# Reading a nanobody interface on RecU

The nanobody covers a largely helical surface of the Holliday junction resolvase RecU, where hydrophobic side chains lie among charged ones, and reaches onto neighbouring strands and loops.

Target sequence: MSVNWSVRGRKSRAYGEHFEKMILASCDHYLAAQIAKIEKTPEPMKIIKPFGTGQFIACFASKAQPDFKGTLKNGRSVVFEAKHTDSDRMKYEALLEWQRKALCEHVGFGAAAFILCSFELERFYRVPLLVWLDMKRIFGRKYMLETELSKYKLRSFGLKIAFLEKLGGSDNASENVEKMDSAGD

Starting nanobody: EVQLLESGGGEVQPGGSLRLSCAASGFTQSDYFYSWYRQAPGKQREWVSIILIVGMTLYAESVKGRFTISRDNAKNTLYLQMSSLRAEDTAVYYCARNDGTNWDLNLLDGPYWGQGTLVTVKP

The predicted pose of the binder on its target:
Amino acid sequence: MSVNWSVRGRKSRAYGEHFEKMILASCDHYLAAQIAKIEKTPEPMKIIKPFGTGQFIACFASKAQPDFKGTLKNGRSVVFEAKHTDSDRMKYEALLEWQRKALCEHVGFGAAAFILCSFELERFYRVPLLVWLDMKRIFGRKYMLETELSKYKLRSFGLKIAFLEKLGGSDNASENVEKMDSAGD
Amino acid sequence: EVQLLESGGGEVQPGGSLRLSCAASGFTQSDYFYSWYRQAPGKQREWVSIILIVGMTLYAESVKGRFTISRDNAKNTLYLQMSSLRAEDTAVYYCARNDGTNWDLNLLDGPYWGQGTLVTVKP
Repeated sequence: MSVNWSVRGRKSRAYGEHFEKMILASCDHYLAAQIAKIEKTPEPMKIIKPFGTGQFIACFASKAQPDFKGTLKNGRSVVFEAKHTDSDRMKYEALLEWQRKALCEHVGFGAAAFILCSFELERFYRVPLLVWLDMKRIFGRKYMLETELSKYKLRSFGLKIAFLEKLGGSDNASENVEKMDSAGD
Repeated sequence: EVQLLESGGGEVQPGGSLRLSCAASGFTQSDYFYSWYRQAPGKQREWVSIILIVGMTLYAESVKGRFTISRDNAKNTLYLQMSSLRAEDTAVYYCARNDGTNWDLNLLDGPYWGQGTLVTVKP
């Protein structure tokens, strides 16, 4: 592998890990502000077979639940997946078939479902699940250009993303976004 | 001028069937989500079903397997086929049109609404 290949691979992994850290920092803020309790879903492990004394060969079980789940102050459930890109577009297949199915199952119980999208860790968008599922009809293609996502754009402040701002059309999350901006001052 | 007009409501016995229709008037060229909601006496309006632009359908768990949403794009008409009706299905049923900015199915501000059609399932 060339040095350029390795540098790009490590940069992409670092961006994904940084994106998750931003989401978790935002979740901590929402909990401290008593707006929502949102957690990352643990990845379960499935034991395949024993391996020596007290050891096992295991794999990660197929996820049956969204990456992030939580409850808003009013009792409403929220579920979402996080997707990052270094390009000018987000592809339909970035959300795997059974990630789509899991989100849809939660919608059937009344949850708010979306995809939290990062473009280069600089710009963030909350794309509703139903918009994502209809991507080809809404955008004419099985990808969305960043320029087409302006109405879904979220504010961000340092390590925090205001991904609950105006959720359900409410302005309550907007006030807390401004408090996010003031942290450490 | 876009209008949504629901019809097909009425009285039915438990276990019976009804088909609701929602006629959209005006010219519909843009991609919209179409859905059914219902409101039982003394309860909040709740989402029932939605049909996506690509044809995928989603249902509230309370009606899954009993209700079928469909549309006829040539007639600009949305349908809700209801079967195995129960007393708890008694409600005013509304059709709705969303443009994708109103992504929360339980949003109180609502999409563009019809006037509703009453379904009564007799005890």

All structures and outcomes here are computed predictions, and experiments might show otherwise. Numbering is sequential along each chain, without an antibody scheme. Each trial is compared with the baseline, the best design so far.

## 1. Position 103 in CDR3

Is the p.Trp103Thr variant predicted to bind worse than the baseline?

Result: No, they are comparable. The tryptophan rests against target Ala112, Phe114, Arg126, Pro128 and Leu167, of which threonine keeps Phe114 and Leu167. The large ring appears dispensable despite its reach. The baseline stays.

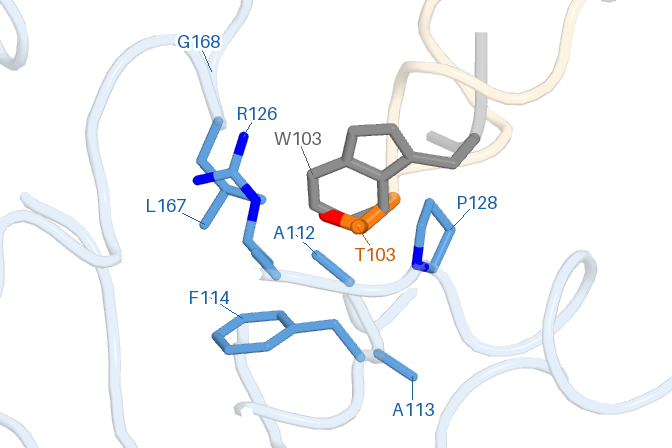
The p.Trp103Thr site, with the old side chain gray, the new one orange and target residues, including Phe114 and Leu167, blue. Dashes in these pictures mark polar contacts in a single prediction; only those that persist from model to model count as bonds in the text.

## 2. Position 107 in CDR3

Is p.Leu107Asp a neutral change for predicted binding?

Result: No, it is highly beneficial. Leucine lies against target Gly168, whereas aspartate just grazes target Arg76. Binder Trp103 gains a backbone hydrogen bond with target Ala113, although CDR2 loses its bonds to target Asp134. A carboxylate plausibly suits the arginine's neighbourhood, but so light a contact hardly explains the whole gain. The substitution is carried forward.

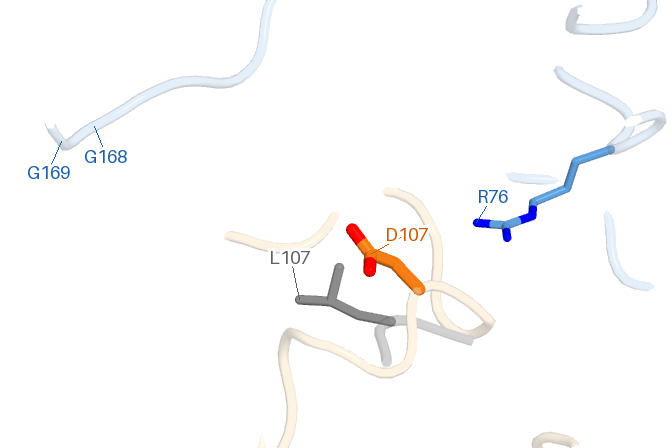
The p.Leu107Asp site with target Arg76, Gly168 and Gly169.

## 3. Position 103 in CDR3

Before p.Trp103Val goes on the order sheet, is it expected to hurt binding?

Result: No, it is essentially neutral. Valine gives up tryptophan's contacts with target Val78, Ala112, Ala113, Phe114 and Arg126, but keeps Pro128 and adds Leu130. This smaller hydrophobic footprint apparently suffices. The baseline is unchanged.

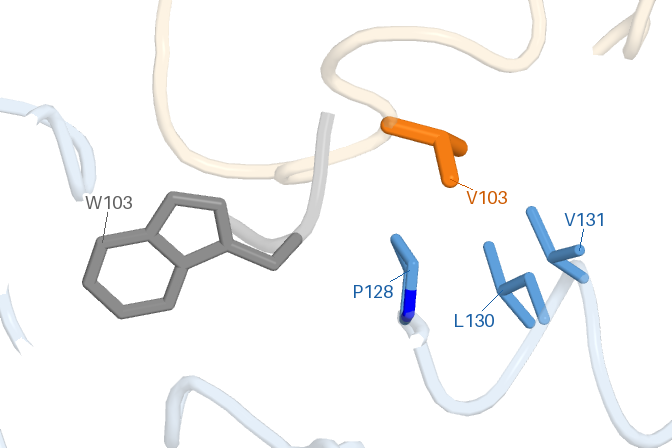
The p.Trp103Val site with target Pro128, Leu130 and Val131, the old binder laid onto the new pose.

## 4. Position 52 in CDR2

Does p.Leu52Arg weaken the modelled interaction?

Result: Yes, greatly. Leucine sits against target Leu130, Leu133 and Asp134. Arginine forms a salt bridge with Asp134 and a hydrogen bond to the Leu130 backbone, but brings its charge near target Arg137. In this pose, repulsion and lost hydrophobic packing may outweigh the new bonds. Leucine stays.

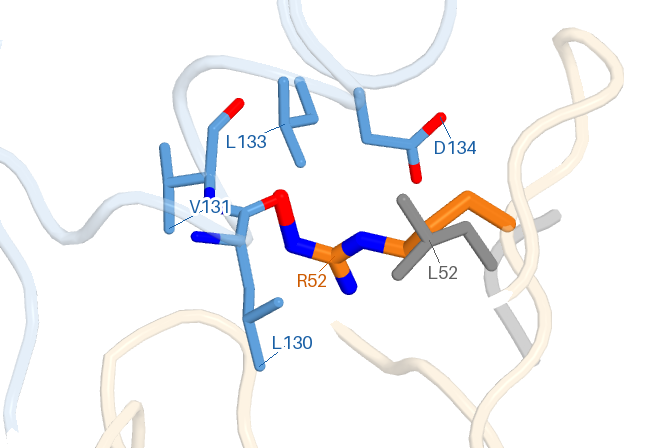
The p.Leu52Arg site with target Leu130, Leu133 and Asp134.

## 5. Position 100 in CDR3

Can p.Gly100Asp be regarded as beneficial for predicted engagement of the target?

Result: Yes, it is beneficial. Glycine only skims target Pro128, Val131 and Tyr152. Aspartate reaches target Ile138 and forms a salt bridge with Lys151, so the gain probably comes from supplying a complementary charge where there was no side chain. The substitution joins p.Leu107Asp in the baseline.

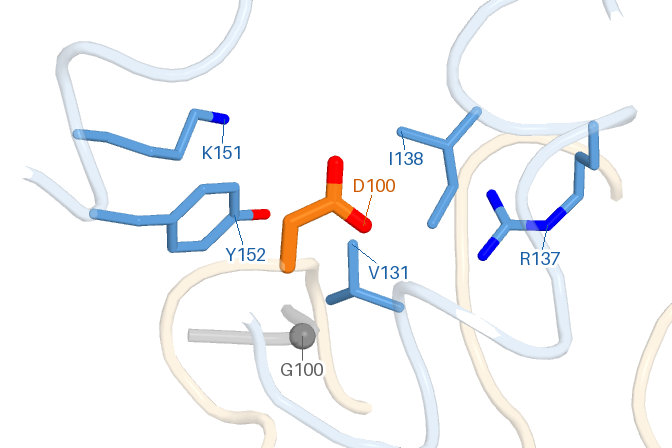
The p.Gly100Asp site with target Ile138, Lys151 and Tyr152.

## 6. Position 103 in CDR3

Is the p.Trp103Thr variant predicted to bind worse than this new baseline?

Result: No, they are comparable. Tryptophan now merely brushes target Pro128 and Leu130, so there seems little to lose, and threonine settles against Pro128. Binder Asp100 loses its salt bridge without evident cost, a caution against crediting that bond alone. The baseline stands.

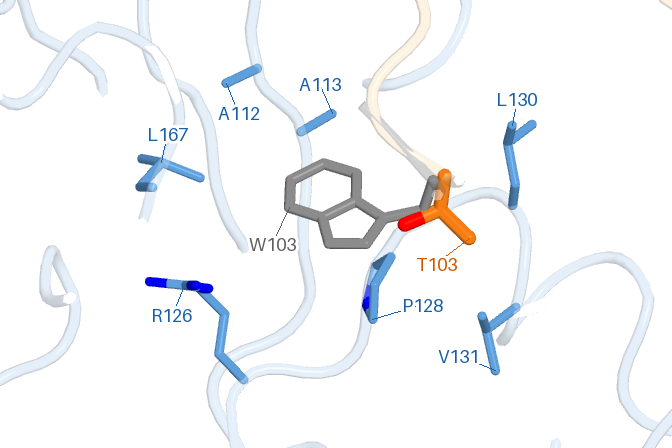
The p.Trp103Thr site with target Arg126, Pro128 and Leu130.

## 7. Position 33 in CDR1

Is p.Phe33Glu neutral as far as computed binding goes?

Result: No, it is detrimental. Phenylalanine covers target Leu130, Val131 and Asp134. Glutamate loses that packing and puts a negative charge beside Asp134. Both effects probably hurt, even though the binder's CDR2 backbone regains hydrogen bonds to that aspartate. Phenylalanine is retained.

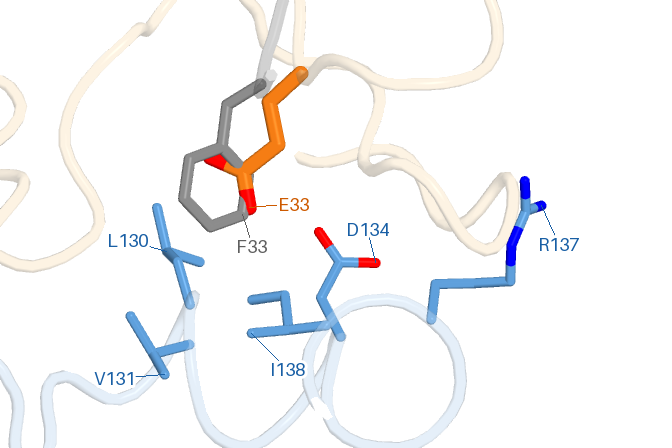
The p.Phe33Glu site with target Leu130, Val131 and Asp134.

## 8. Position 52 in CDR2

Before ordering p.Leu52Met, should we expect it to hurt binding?

Result: Yes, predicted binding suffers. Both side chains touch target Leu133 and Asp134, and binder Asp100 even gains a hydrogen bond to target Tyr152, so the contacts do not explain the loss. Perhaps branched leucine fits better than flexible methionine. The baseline keeps leucine.

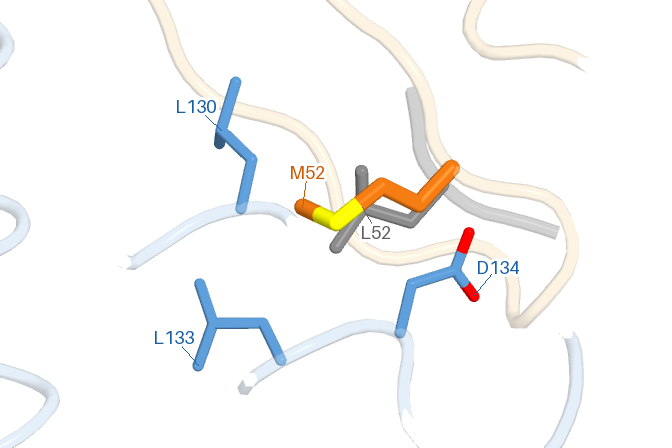
The p.Leu52Met site with target Leu130, Leu133 and Asp134.

## 9. Position 98 in CDR3

Does p.Asn98Leu weaken the predicted interaction?

Result: No, it is essentially unaffected. Neither side chain makes lasting contact with the target, which may be why exchanging polar for hydrophobic matters little. Nearby, binder Asp100 shifts from target Ile138 toward Lys151 and Tyr152. The substitution is not kept.

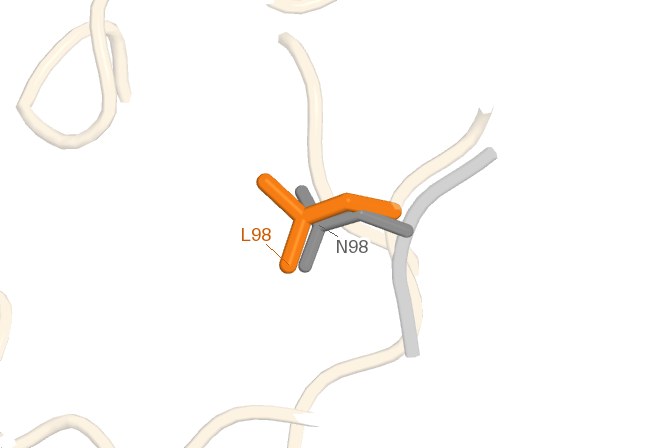
The p.Asn98Leu site, with no target residue near enough to draw.

## 10. Position 104 in CDR3

Can p.Asp104Glu be counted as beneficial for modelled binding?

Result: No, it is detrimental. Both acids form a salt bridge with target Arg76, and no other contact changes, leaving the loss unexplained. Glutamate's extra methylene may simply be harder to accommodate. Aspartate stays.

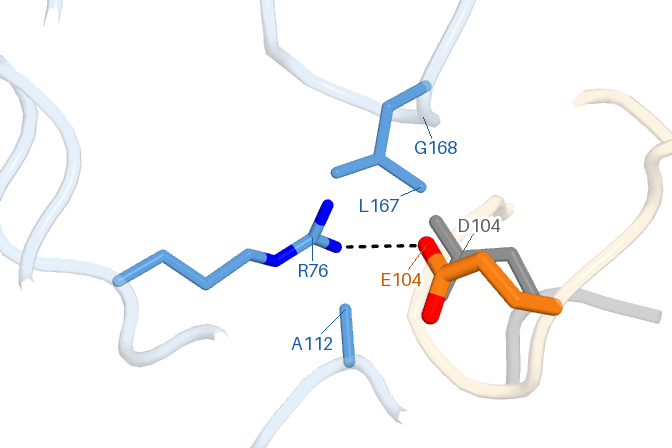
The p.Asp104Glu site with target Arg76 and Ala112.

## 11. Position 30 in CDR1

Is the p.Ser30Asn variant expected to bind worse than the baseline?

Result: No, they are comparable. Either residue hydrogen-bonds to target Arg137 through its backbone, which plausibly makes the side chain unimportant. The baseline is unchanged.

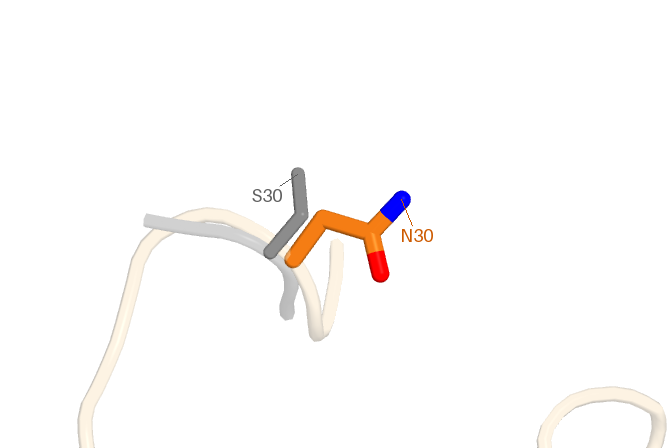
The p.Ser30Asn site, with no target residue drawn.

## 12. Position 32 in CDR1

Is p.Tyr32Thr a neutral change for predicted binding?

Result: No, it is detrimental. Tyrosine scarcely meets target Arg137, while threonine bonds to it through the backbone. Binder Gln29 gains a similar bond, but binder Asp31 loses its own. These exchanges offer no clear cause, though the ring may help shape the loop. Tyrosine remains.

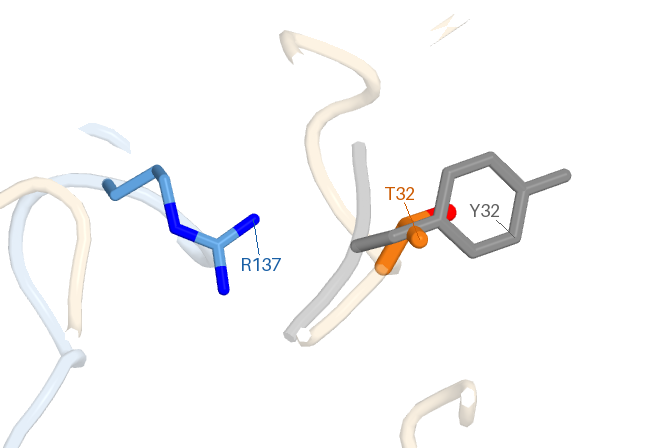
The p.Tyr32Thr site with target Arg137.

## 13. Position 104 in CDR3

Before p.Asp104Ser goes on the order sheet, is it predicted to hurt binding?

Result: No, it is essentially neutral. Serine replaces the salt bridge to target Arg76 with a hydrogen bond and also touches target Ala112. Together with the glutamate trial, this suggests that a short polar side chain matters more here than charge. The baseline keeps aspartate.

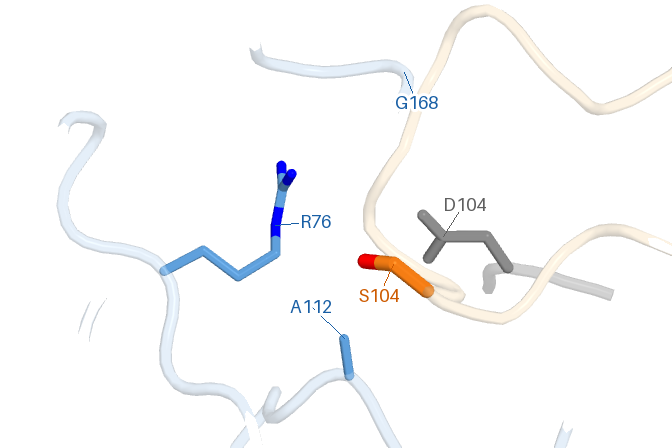
The p.Asp104Ser site with target Arg76, Ala112 and Gly168.

## 14. Position 100 in CDR3

Does p.Asp100Phe weaken the computed interaction?

Result: Yes, it does. Phenylalanine keeps the contact with target Ile138 and adds a backbone hydrogen bond to Tyr152, but cannot form aspartate's salt bridge with Lys151. Extra packing by binder Trp103 does not compensate, suggesting that a small acid suits this spot better than a ring. Aspartate stays.

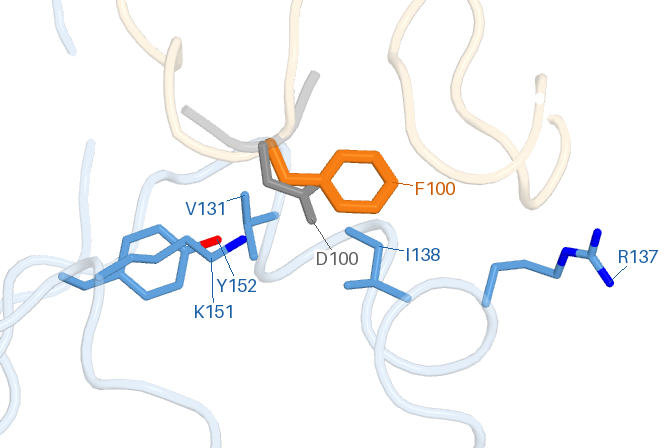
The p.Asp100Phe site with target Ile138, Lys151 and Tyr152.

## 15. Position 52 in CDR2

With binder Asp100 now present, can p.Leu52Arg be regarded as beneficial for predicted engagement?

Result: No, it is inconsequential. Leucine touches target Leu133 and Asp134; arginine forms a salt bridge with Asp134 and leans on target Ile138. Unlike in trial 4, it avoids the charge of target Arg137, and this position has no Leu130 packing to lose. That may explain the different outcome. Leucine is retained.

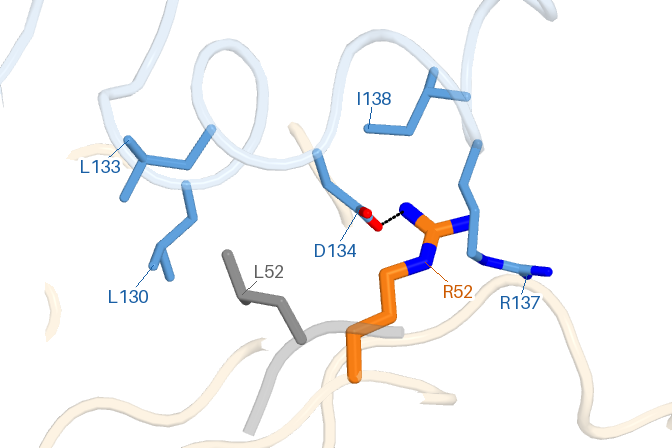
The p.Leu52Arg site with target Asp134, Arg137 and Ile138.

## 16. Position 54 in CDR2

Is the p.Val54Ser variant predicted to bind worse than the baseline?

Result: No, it is better. Valine makes only glancing contact with target Leu133 and Asp134. Serine hydrogen-bonds to Asp134 through both hydroxyl and backbone and rests against target Arg137. The backbone of binder Ile53 also bonds to Asp134, while binder Ser30 and Asp31 release Arg137. A small hydrogen-bond donor probably lets CDR2 settle around the carboxylate. The substitution is carried forward.

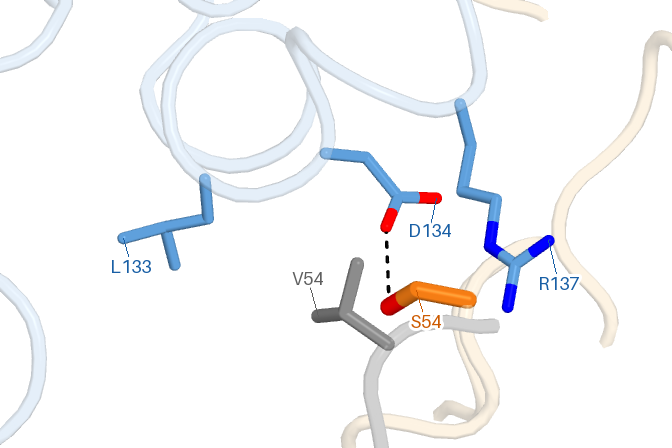
The p.Val54Ser site with target Leu133, Asp134 and Arg137.

## What this target wants

The best design is p.Val54Ser + p.Gly100Asp + p.Leu107Asp. It is predicted to bind far better than the start, and its interface is modelled with confidence.

Final nanobody: EVQLLESGGGEVQPGGSLRLSCAASGFTQSDYFYSWYRQAPGKQREWVSIILISGMTLYAESVKGRFTISRDNAKNTLYLQMSSLRAEDTAVYYCARNDDTNWDLNDLDGPYWGQGTLVTVKP

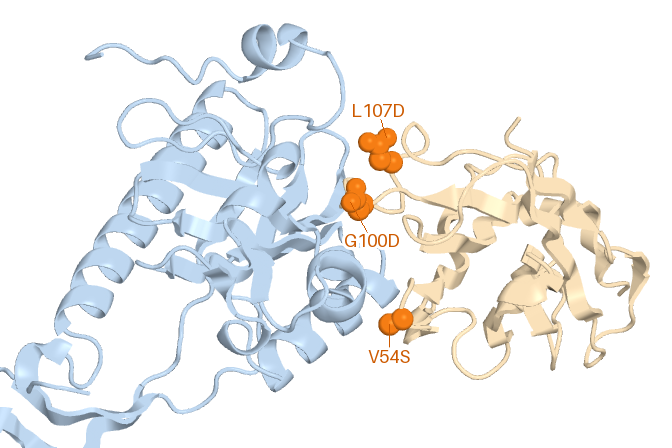
The whole final complex, with the target pale blue, the binder pale orange and the side chains that differ from the start as orange spheres.

The predictions favor a hydrophobic centre, with binder Phe33 and Leu52 against the target helix bearing Leu130 and Asp134. Around it they favor short polar or acidic binder side chains: Ser54 at target Asp134, Asp100 at target Lys151 and Tyr152, and, near target Arg76, Asp107 and either aspartate or serine at 104. Binder positions 30, 98 and 103 tolerate the substitutions tried.

They disfavor giving the binder glutamate at 33 or 104, threonine at 32, phenylalanine at 100 or methionine at 52. Arginine at 52 is neutral at best despite its salt bridge, so a new charge should be judged against all its neighbours on the target.